Mutations in a minibinder against a bacterial phosphatase domain

The surface covered by the binder consisted of two loops and the edge of a helix on a bacterial phosphotyrosine protein phosphatase I domain-containing protein. The binder was a helical miniprotein of 87 residues. All structures and effects on binding were computed, not measured, and may be mistaken.

Target sequence: MYTINMKILFICKGNMFRSQMAAAIYNKMTNNHDAISAGTYVGAPDEPEGRLIQDLFPANDPVQEILEENGMTIRENHTTKLTPKMLDEADIVVSMAEEPFIPEFLKKNKKVIWWDIANPDNATPEFVEETYKKLSVLVRELVEKQKIPSGDHLG

Starting binder sequence: NPNVSEEAKQKMRKIIEKLFALAFKIAREMGDEKLVKILEGWFERLMEEPWLIKNVGFLEYLLKKKGILTPEVKKVVDELKEEIKKN

The predicted pose of the binder on its target:
């Protein structure tokens, strides 16, 4: 089944978990590479942009493991700084960022869909599994809304 | 505004210098050389663009996360936030 190719931007604070996971799920569900992700805190002196995900986690990190168990990987991805240009260019924008990590240009942007996904300091494997399931449901709903009757099989 | 006057910018820079004098002292007393280097990066950023409230908010988060957002440090952070709001 093919969907209309929408440029989707997923946003969280650090661009190491929630936004990376959401984009991976989206790209797998659509068999496409139209989803990208970014972080609102990426580019800070303590979290510079462009860090390689596999360098930031132990090999057995629960986020990487659940994604790989489900046929996805983010190990070769890099963290991306969120820019206003990315918001302008995306067809759909989803933010999971929390205060104080919501910049004004993001907060004021009417395009943004807000998902309330927790960002604990120390994510347990159980929390990661719960987050994966929650994001899978939300992403599936998002994909289903994009199907168009004349060129698709959407309900 | 862009707009922030040079007078306002200089006042903000003085508050930033005060803030970082406190933060550096605490970080050095902890023996945390990595934190000192991170604070140097934040000092440079804030000295370039002191009028941006989000930069102060990010620094406040870092200071809290590292356990050095003492009441004295918090007071100076709030002083900077107030100066930014005036402009």
């Amino acid at each position: 089944m093919y969907t209309i190719n929408m440029k989707i931007l997923f946003i969280c604070k650090g661009n190491m978990f929630r936004s990376q996971m959401a984009a991976a799920i989206y790209n797998k569900m659509t068999n496409n590479h139209d989803a990208i992700s970014a972080g609102t805190y990426v580019g800070a002196p303590d979290e510079p942009e462009g860090r390689l995900i596999q360098d930031l986690f132990p090999a057995n990190d629960p986020v990487q493991e659940i994604l790989e168990e489900n046929g996805m990987t983010i190990r070769e991805n890099h963290t991306t700084k969120l820019t206003p240009k990315m918001l302008d260019e995306a067809d759909i924008v989803v933010s999971m960022a929390e205060e104080p990590f919501i910049p004004e240009f993001l907060k004021k942007n009417k395009k943004v869909i807000w998902w309330d996904i927790a960002n604990p300091d120390n994510a347990t494997p159980e929390f990661v599994e719960e987050t994966y399931k929650k994001l899978s449901v939300l992403v599936r709903e998002l994909v289903e809304k994009q199907k168009i009757p004349s060129g698709d099989h959407l309900g | 505004n862009p707009n922030v006057s040079e007078e306002a910018k200089q006042k903000m820079r003085k508050i930033i210098e005060k803030l970082f004098a406190l933060a550096f002292k605490i970080a050095r007393e902890m023996g945390d050389e990595k934190l000192v280097k991170i604070l140097e990066g934040w000092f440079e950023r804030l000295m370039e663009e002191p009028w941006l409230i989000k930069n102060v908010g990010f620094l406040e988060y870092l200071l809290k996360k590292k356990g050095i957002l003492t009441p004295e440090v918090k007071k100076v952070v709030d002083e900077l936030k107030e100066e930014i709001k005036k402009n």

Each candidate was made from the current lead, the best design up to that point, and compared with it. All mutations were in the binder.

L62F, in helix 3, was predicted to bind better than the starting design and became the current lead. The starting design had no reliable placement on the target, whereas this candidate docked with Phe62 against target Asp46. The broad aromatic ring may have covered that loop better than leucine could.

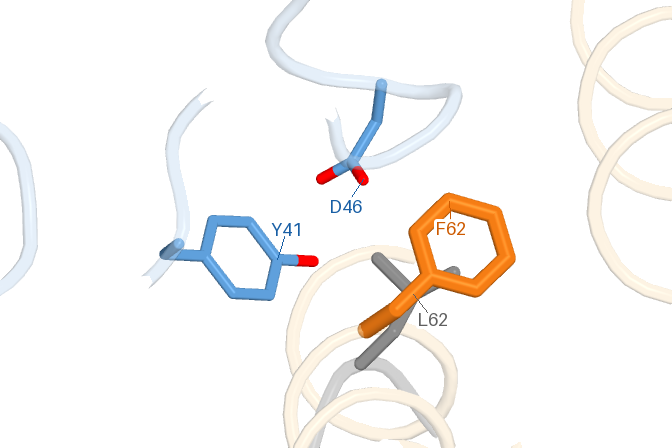
L62F is shown near target Tyr41 and Asp46, with the old side chain gray, the new one orange and target residues blue. Each close-up shows one of several predicted models, with close polar atoms joined by dashes; the text counts only contacts that most of the models share.

R45H+I53R+F62I ranked far lower, and no convincing complex formed. In the current lead, Arg45 hydrogen-bonded to the backbone of target Gly43, Phe62 lay against target Asp46, and Ile53 made no steady contact. Losing the ring at 62 was a plausible cause, but the effects could not be separated.

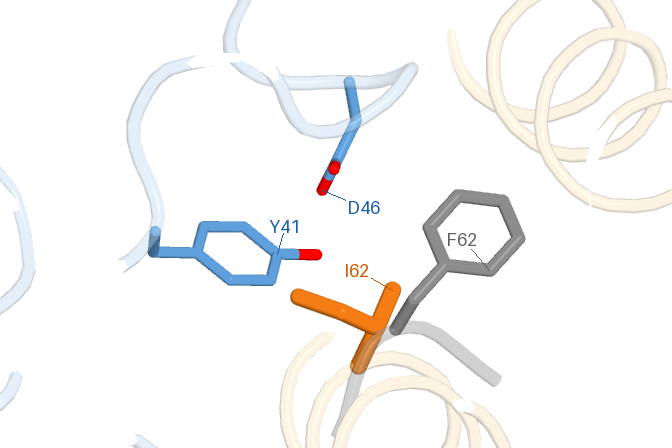
F62I is shown with target Tyr41 and Asp46.

K54D, in helix 3, was expected to enhance affinity greatly and was carried forward. Lys54 had made no lasting contact, but Asp54 packed against target Pro103 and hydrogen-bonded to the backbone of target Glu104. A short carboxylate suits the exposed backbone amides at the start of a helix, which probably outweighed the nearby negative charge of Glu104.

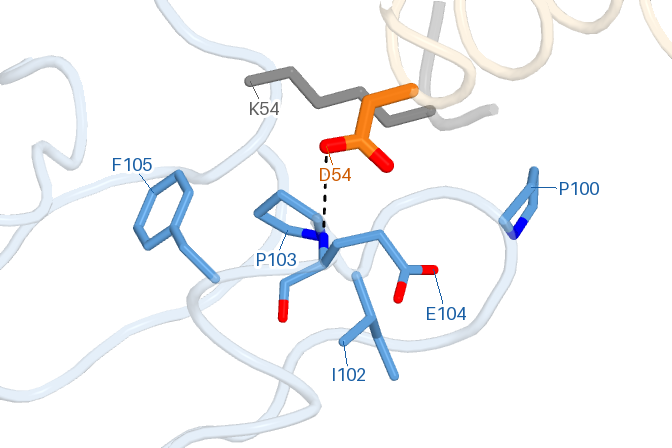
K54D is shown with target Pro100, Ile102, Pro103, Glu104 and Phe105.

Y61A ranked higher and was also kept. Tyr61, in helix 3, had touched target Lys13, Tyr41 and Phe101, while alanine reached only Phe101. The lost contacts did not explain the gain, although the large ring may have hindered the seating of the helix.

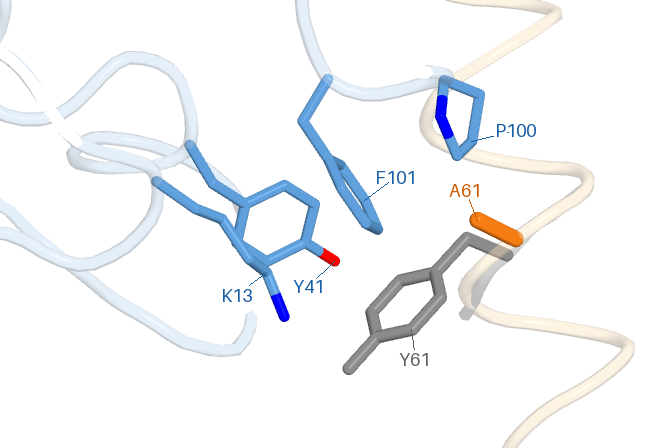
Y61A is shown with target Lys13, Tyr41, Pro100 and Phe101.

R45P+F58E+F62L was predicted to bind far worse, and its position on the target became uncertain. It removed the Arg45 hydrogen bond and the Phe62 ring, and put a charge where Phe58 had nestled against target Tyr41, Pro100 and Phe101. Proline could also have distorted helix 2, so no single mutation could be blamed.

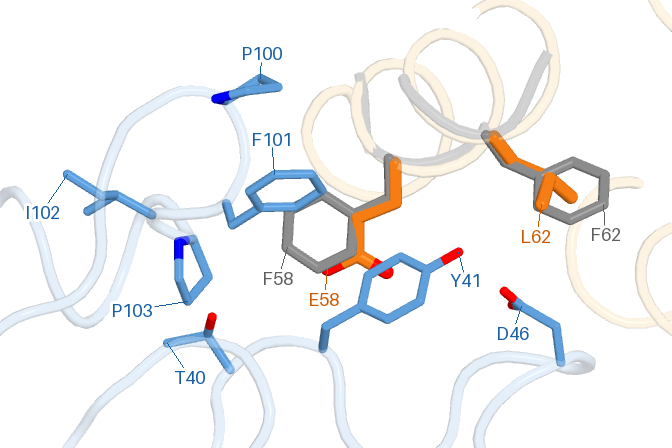
F58E+F62L is laid onto the earlier design's pose, near target Tyr41, Asp46, Pro100 and Phe101.

A large reduction in affinity was expected from G41W. Gly41, in helix 2, had only grazed target Pro45, and with tryptophan there the binder had no dependable docking. The helix probably passed too close to the loop to admit so large a side chain.

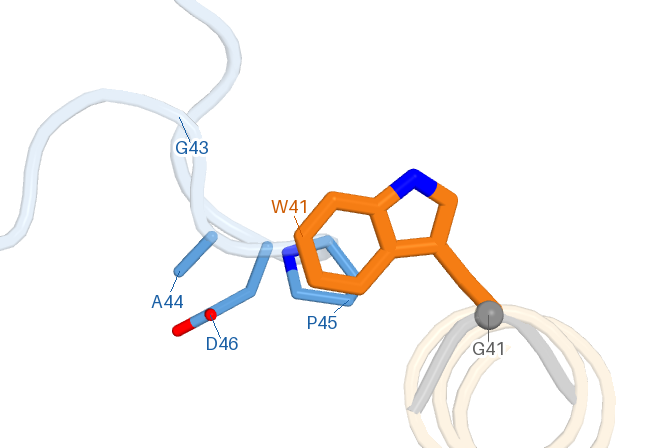
G41W is laid onto the earlier design's pose, beside target Gly43, Ala44, Pro45 and Asp46.

L69Y ranked about level with the current lead and was not adopted. Neither side chain at this binder loop position made steady contact with the target.

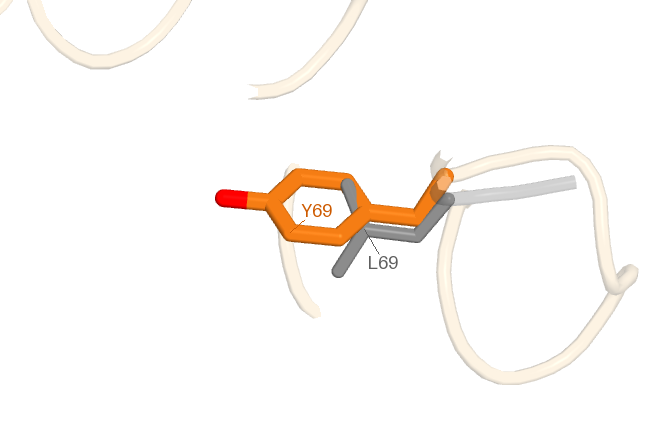
L69Y is shown with no target residue close enough to draw.

K34E left predicted binding essentially unchanged and was set aside. This helix 2 position engaged the target with neither charge, which probably explained its indifference to the reversal.

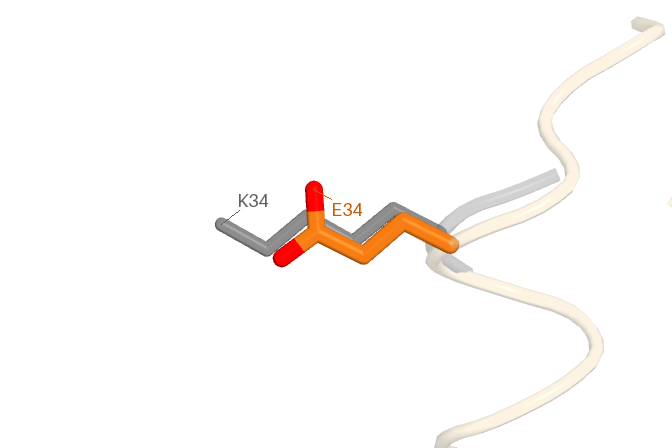
K34E is shown with no target residue in range.

W42V ranked far lower. Trp42, in helix 2, had spanned target Tyr41, Ala44 and Pro45, and without it the binder could not be placed reliably. A small branched side chain presumably could not replace the flat face of the indole.

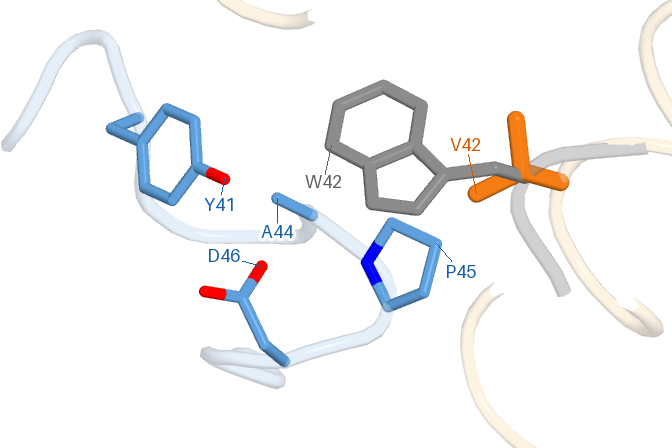
W42V is laid onto the earlier design's pose, near target Tyr41, Ala44 and Pro45.

W42L was likewise predicted to bind far worse, again without a well-defined complex. Leucine is hydrophobic and suits helices better than valine, so the result suggested that the target loop needed the size and shape of tryptophan.

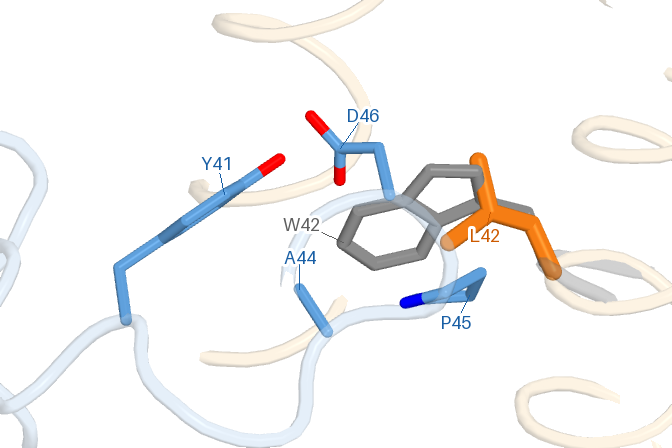
W42L is laid onto the earlier design's pose, near target Tyr41, Ala44 and Pro45.

D54V was expected to reduce affinity sharply. Valine still met target Pro103 but lost the packing and backbone hydrogen bond with Glu104. Neither relief from the like charge nor a new contact between binder Phe58 and target Thr40 compensated, suggesting that the polar interaction mattered more.

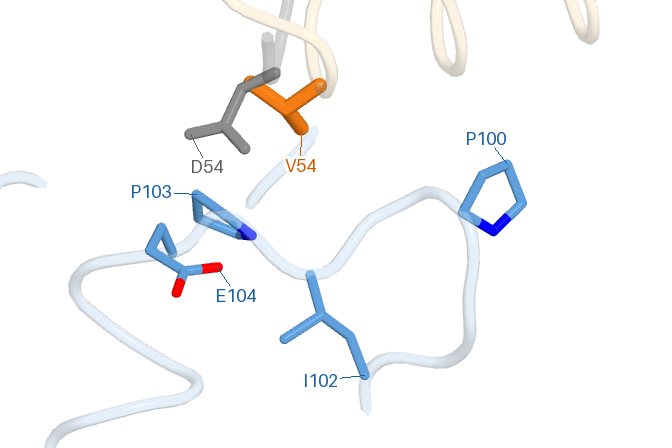
D54V is shown with target Pro100, Ile102, Pro103 and Glu104.

R45L+G57I+F62Y was predicted to bind better and became the current lead. Leu45 gave up the hydrogen bond to target Gly43 and only brushed Pro45. Ile57 packed against target Pro100, which glycine had scarcely reached, and Tyr62 kept an aromatic ring on target Asp46. The gain could be credited only to the mutations together.

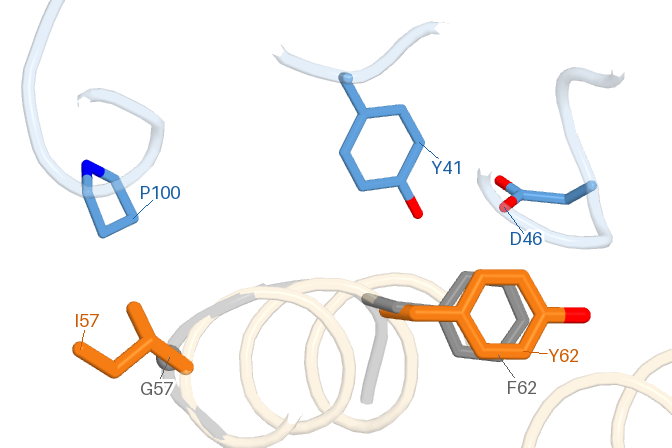
G57I+F62Y is shown with target Tyr41, Asp46 and Pro100.

F58W ranked lower. Tryptophan kept the contacts of Phe58 with target Tyr41 and Phe101, added Thr40 and Pro103, and hydrogen-bonded to the Pro100 backbone. These additions did not account for the decline. The charge of binder Asp54 no longer lay near target Glu104, hinting that the larger ring had shifted the neighboring fit.

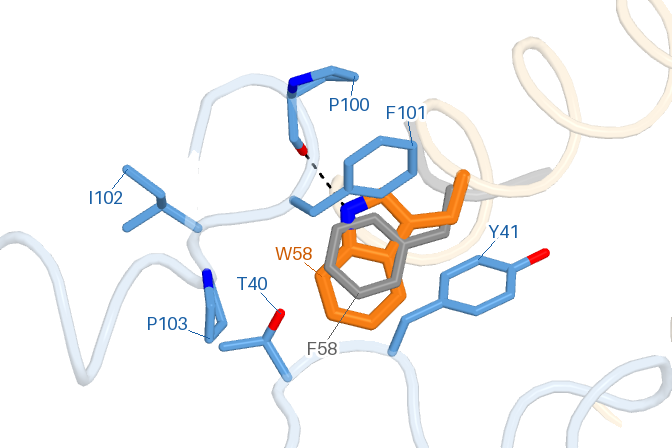
F58W is shown with target Thr40, Tyr41, Pro100, Phe101 and Pro103.

Little change in affinity was expected from I57A, and Ile57 was retained. Alanine made only glancing contact with target Pro100, but binder Phe58 now packed against that proline, perhaps making up the difference.

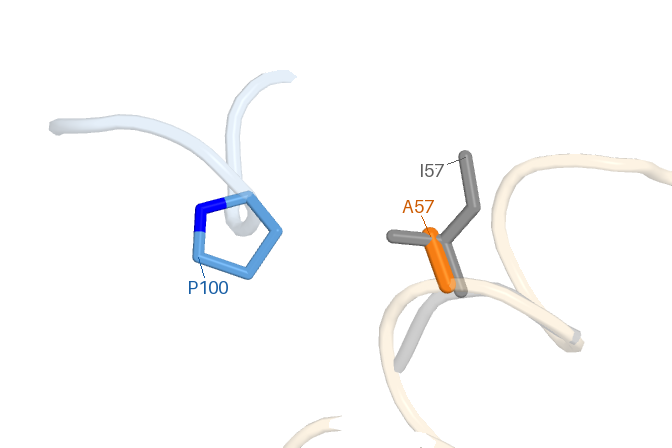
I57A is shown with target Pro100.

F43K ranked about the same and was not carried forward. Although next to Trp42 in helix 2, this position had no persistent target contact as either phenylalanine or lysine.

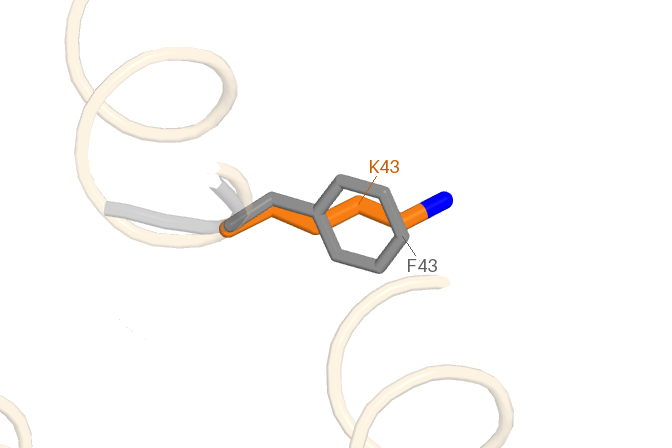
F43K is shown with no target residue near enough to appear.

I38V+D54N+I57G was predicted to bind far worse. Val38, in helix 2, preserved the contacts of isoleucine with target Pro45 and Asp46. Asn54 kept target Pro103 and the backbone hydrogen bond but no longer packed against Glu104, and Gly57 lost target Pro100. A neutral amide may have accepted the bond less strongly than aspartate, although the smaller side chains at 38 and 57 could also have contributed.

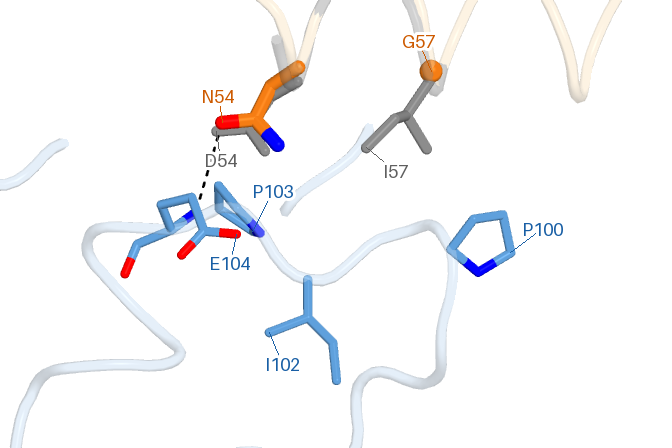
D54N+I57G is shown with target Pro100, Ile102, Pro103 and Glu104.

I38N+W42V+D54E ranked far lower and gave no trustworthy bound arrangement. It replaced Ile38 and Trp42, which had covered the target loop around Pro45, and lengthened the side chain that had bonded to target Glu104. W42V had been very damaging alone, so little could be inferred about the other mutations.

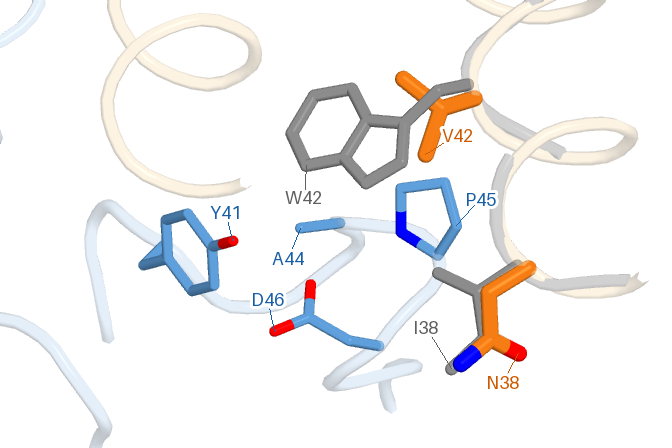
I38N+W42V is laid onto the earlier design's pose, near target Tyr41, Ala44, Pro45 and Asp46.

I57L was predicted to bind about as well as the current lead and did not replace it. Leucine touched target Pro100 more lightly than isoleucine had. As with alanine, close packing from this position appeared dispensable.

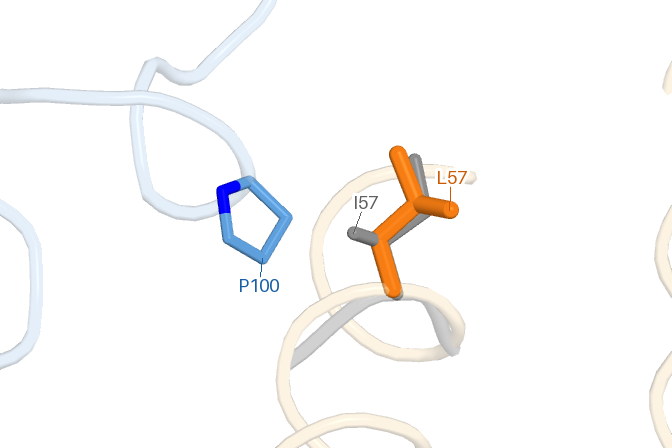
I57L is shown with target Pro100.

The best design overall carried R45L+K54D+G57I+Y61A+L62Y relative to the start. It ranked far higher than the starting design, and its interface was predicted with confidence.

Final binder sequence: NPNVSEEAKQKMRKIIEKLFALAFKIAREMGDEKLVKILEGWFELLMEEPWLIDNVIFLEAYLKKKGILTPEVKKVVDELKEEIKKN

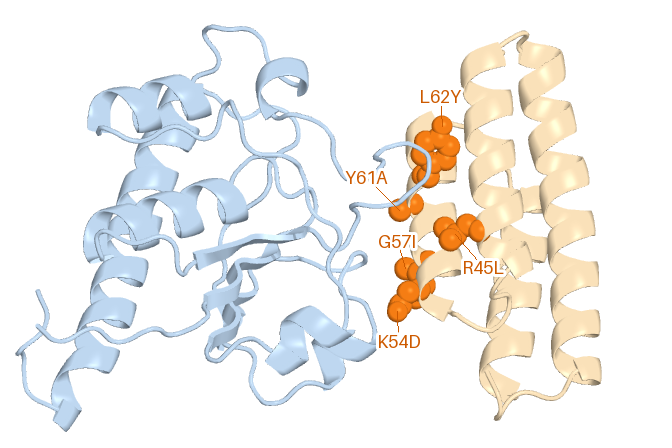
The whole final complex is shown with the target pale blue, the binder pale orange and the side chains that differ from the start as orange spheres.

The predictions favored a binder that laid hydrophobic side chains across both target loops and hydrogen-bonded to the adjoining helix. The clearest preferences were for tryptophan at binder position 42, over target Tyr41, Ala44 and Pro45, and aspartate at 54, against target Pro103 and the Glu104 backbone. Phenylalanine was favored at 58, on target Tyr41 and Phe101, with a small residue at 61 and an aromatic ring at 62, on target Asp46. Binder Ile38 covered target Pro45 and Asp46, and binder Lys65 formed a salt bridge with that aspartate, but neither was tested alone. Position 57 accepted isoleucine, leucine or alanine, and the mutations at 34, 43 and 69 made little difference.

The predictions disfavored smaller aliphatic residues at binder position 42, valine or lysine at 54, and excess bulk at 41, 58 or 61. At 58 and 61, the side chain that touched more of the target ranked lower, so fit appeared to matter more than the extent of contact.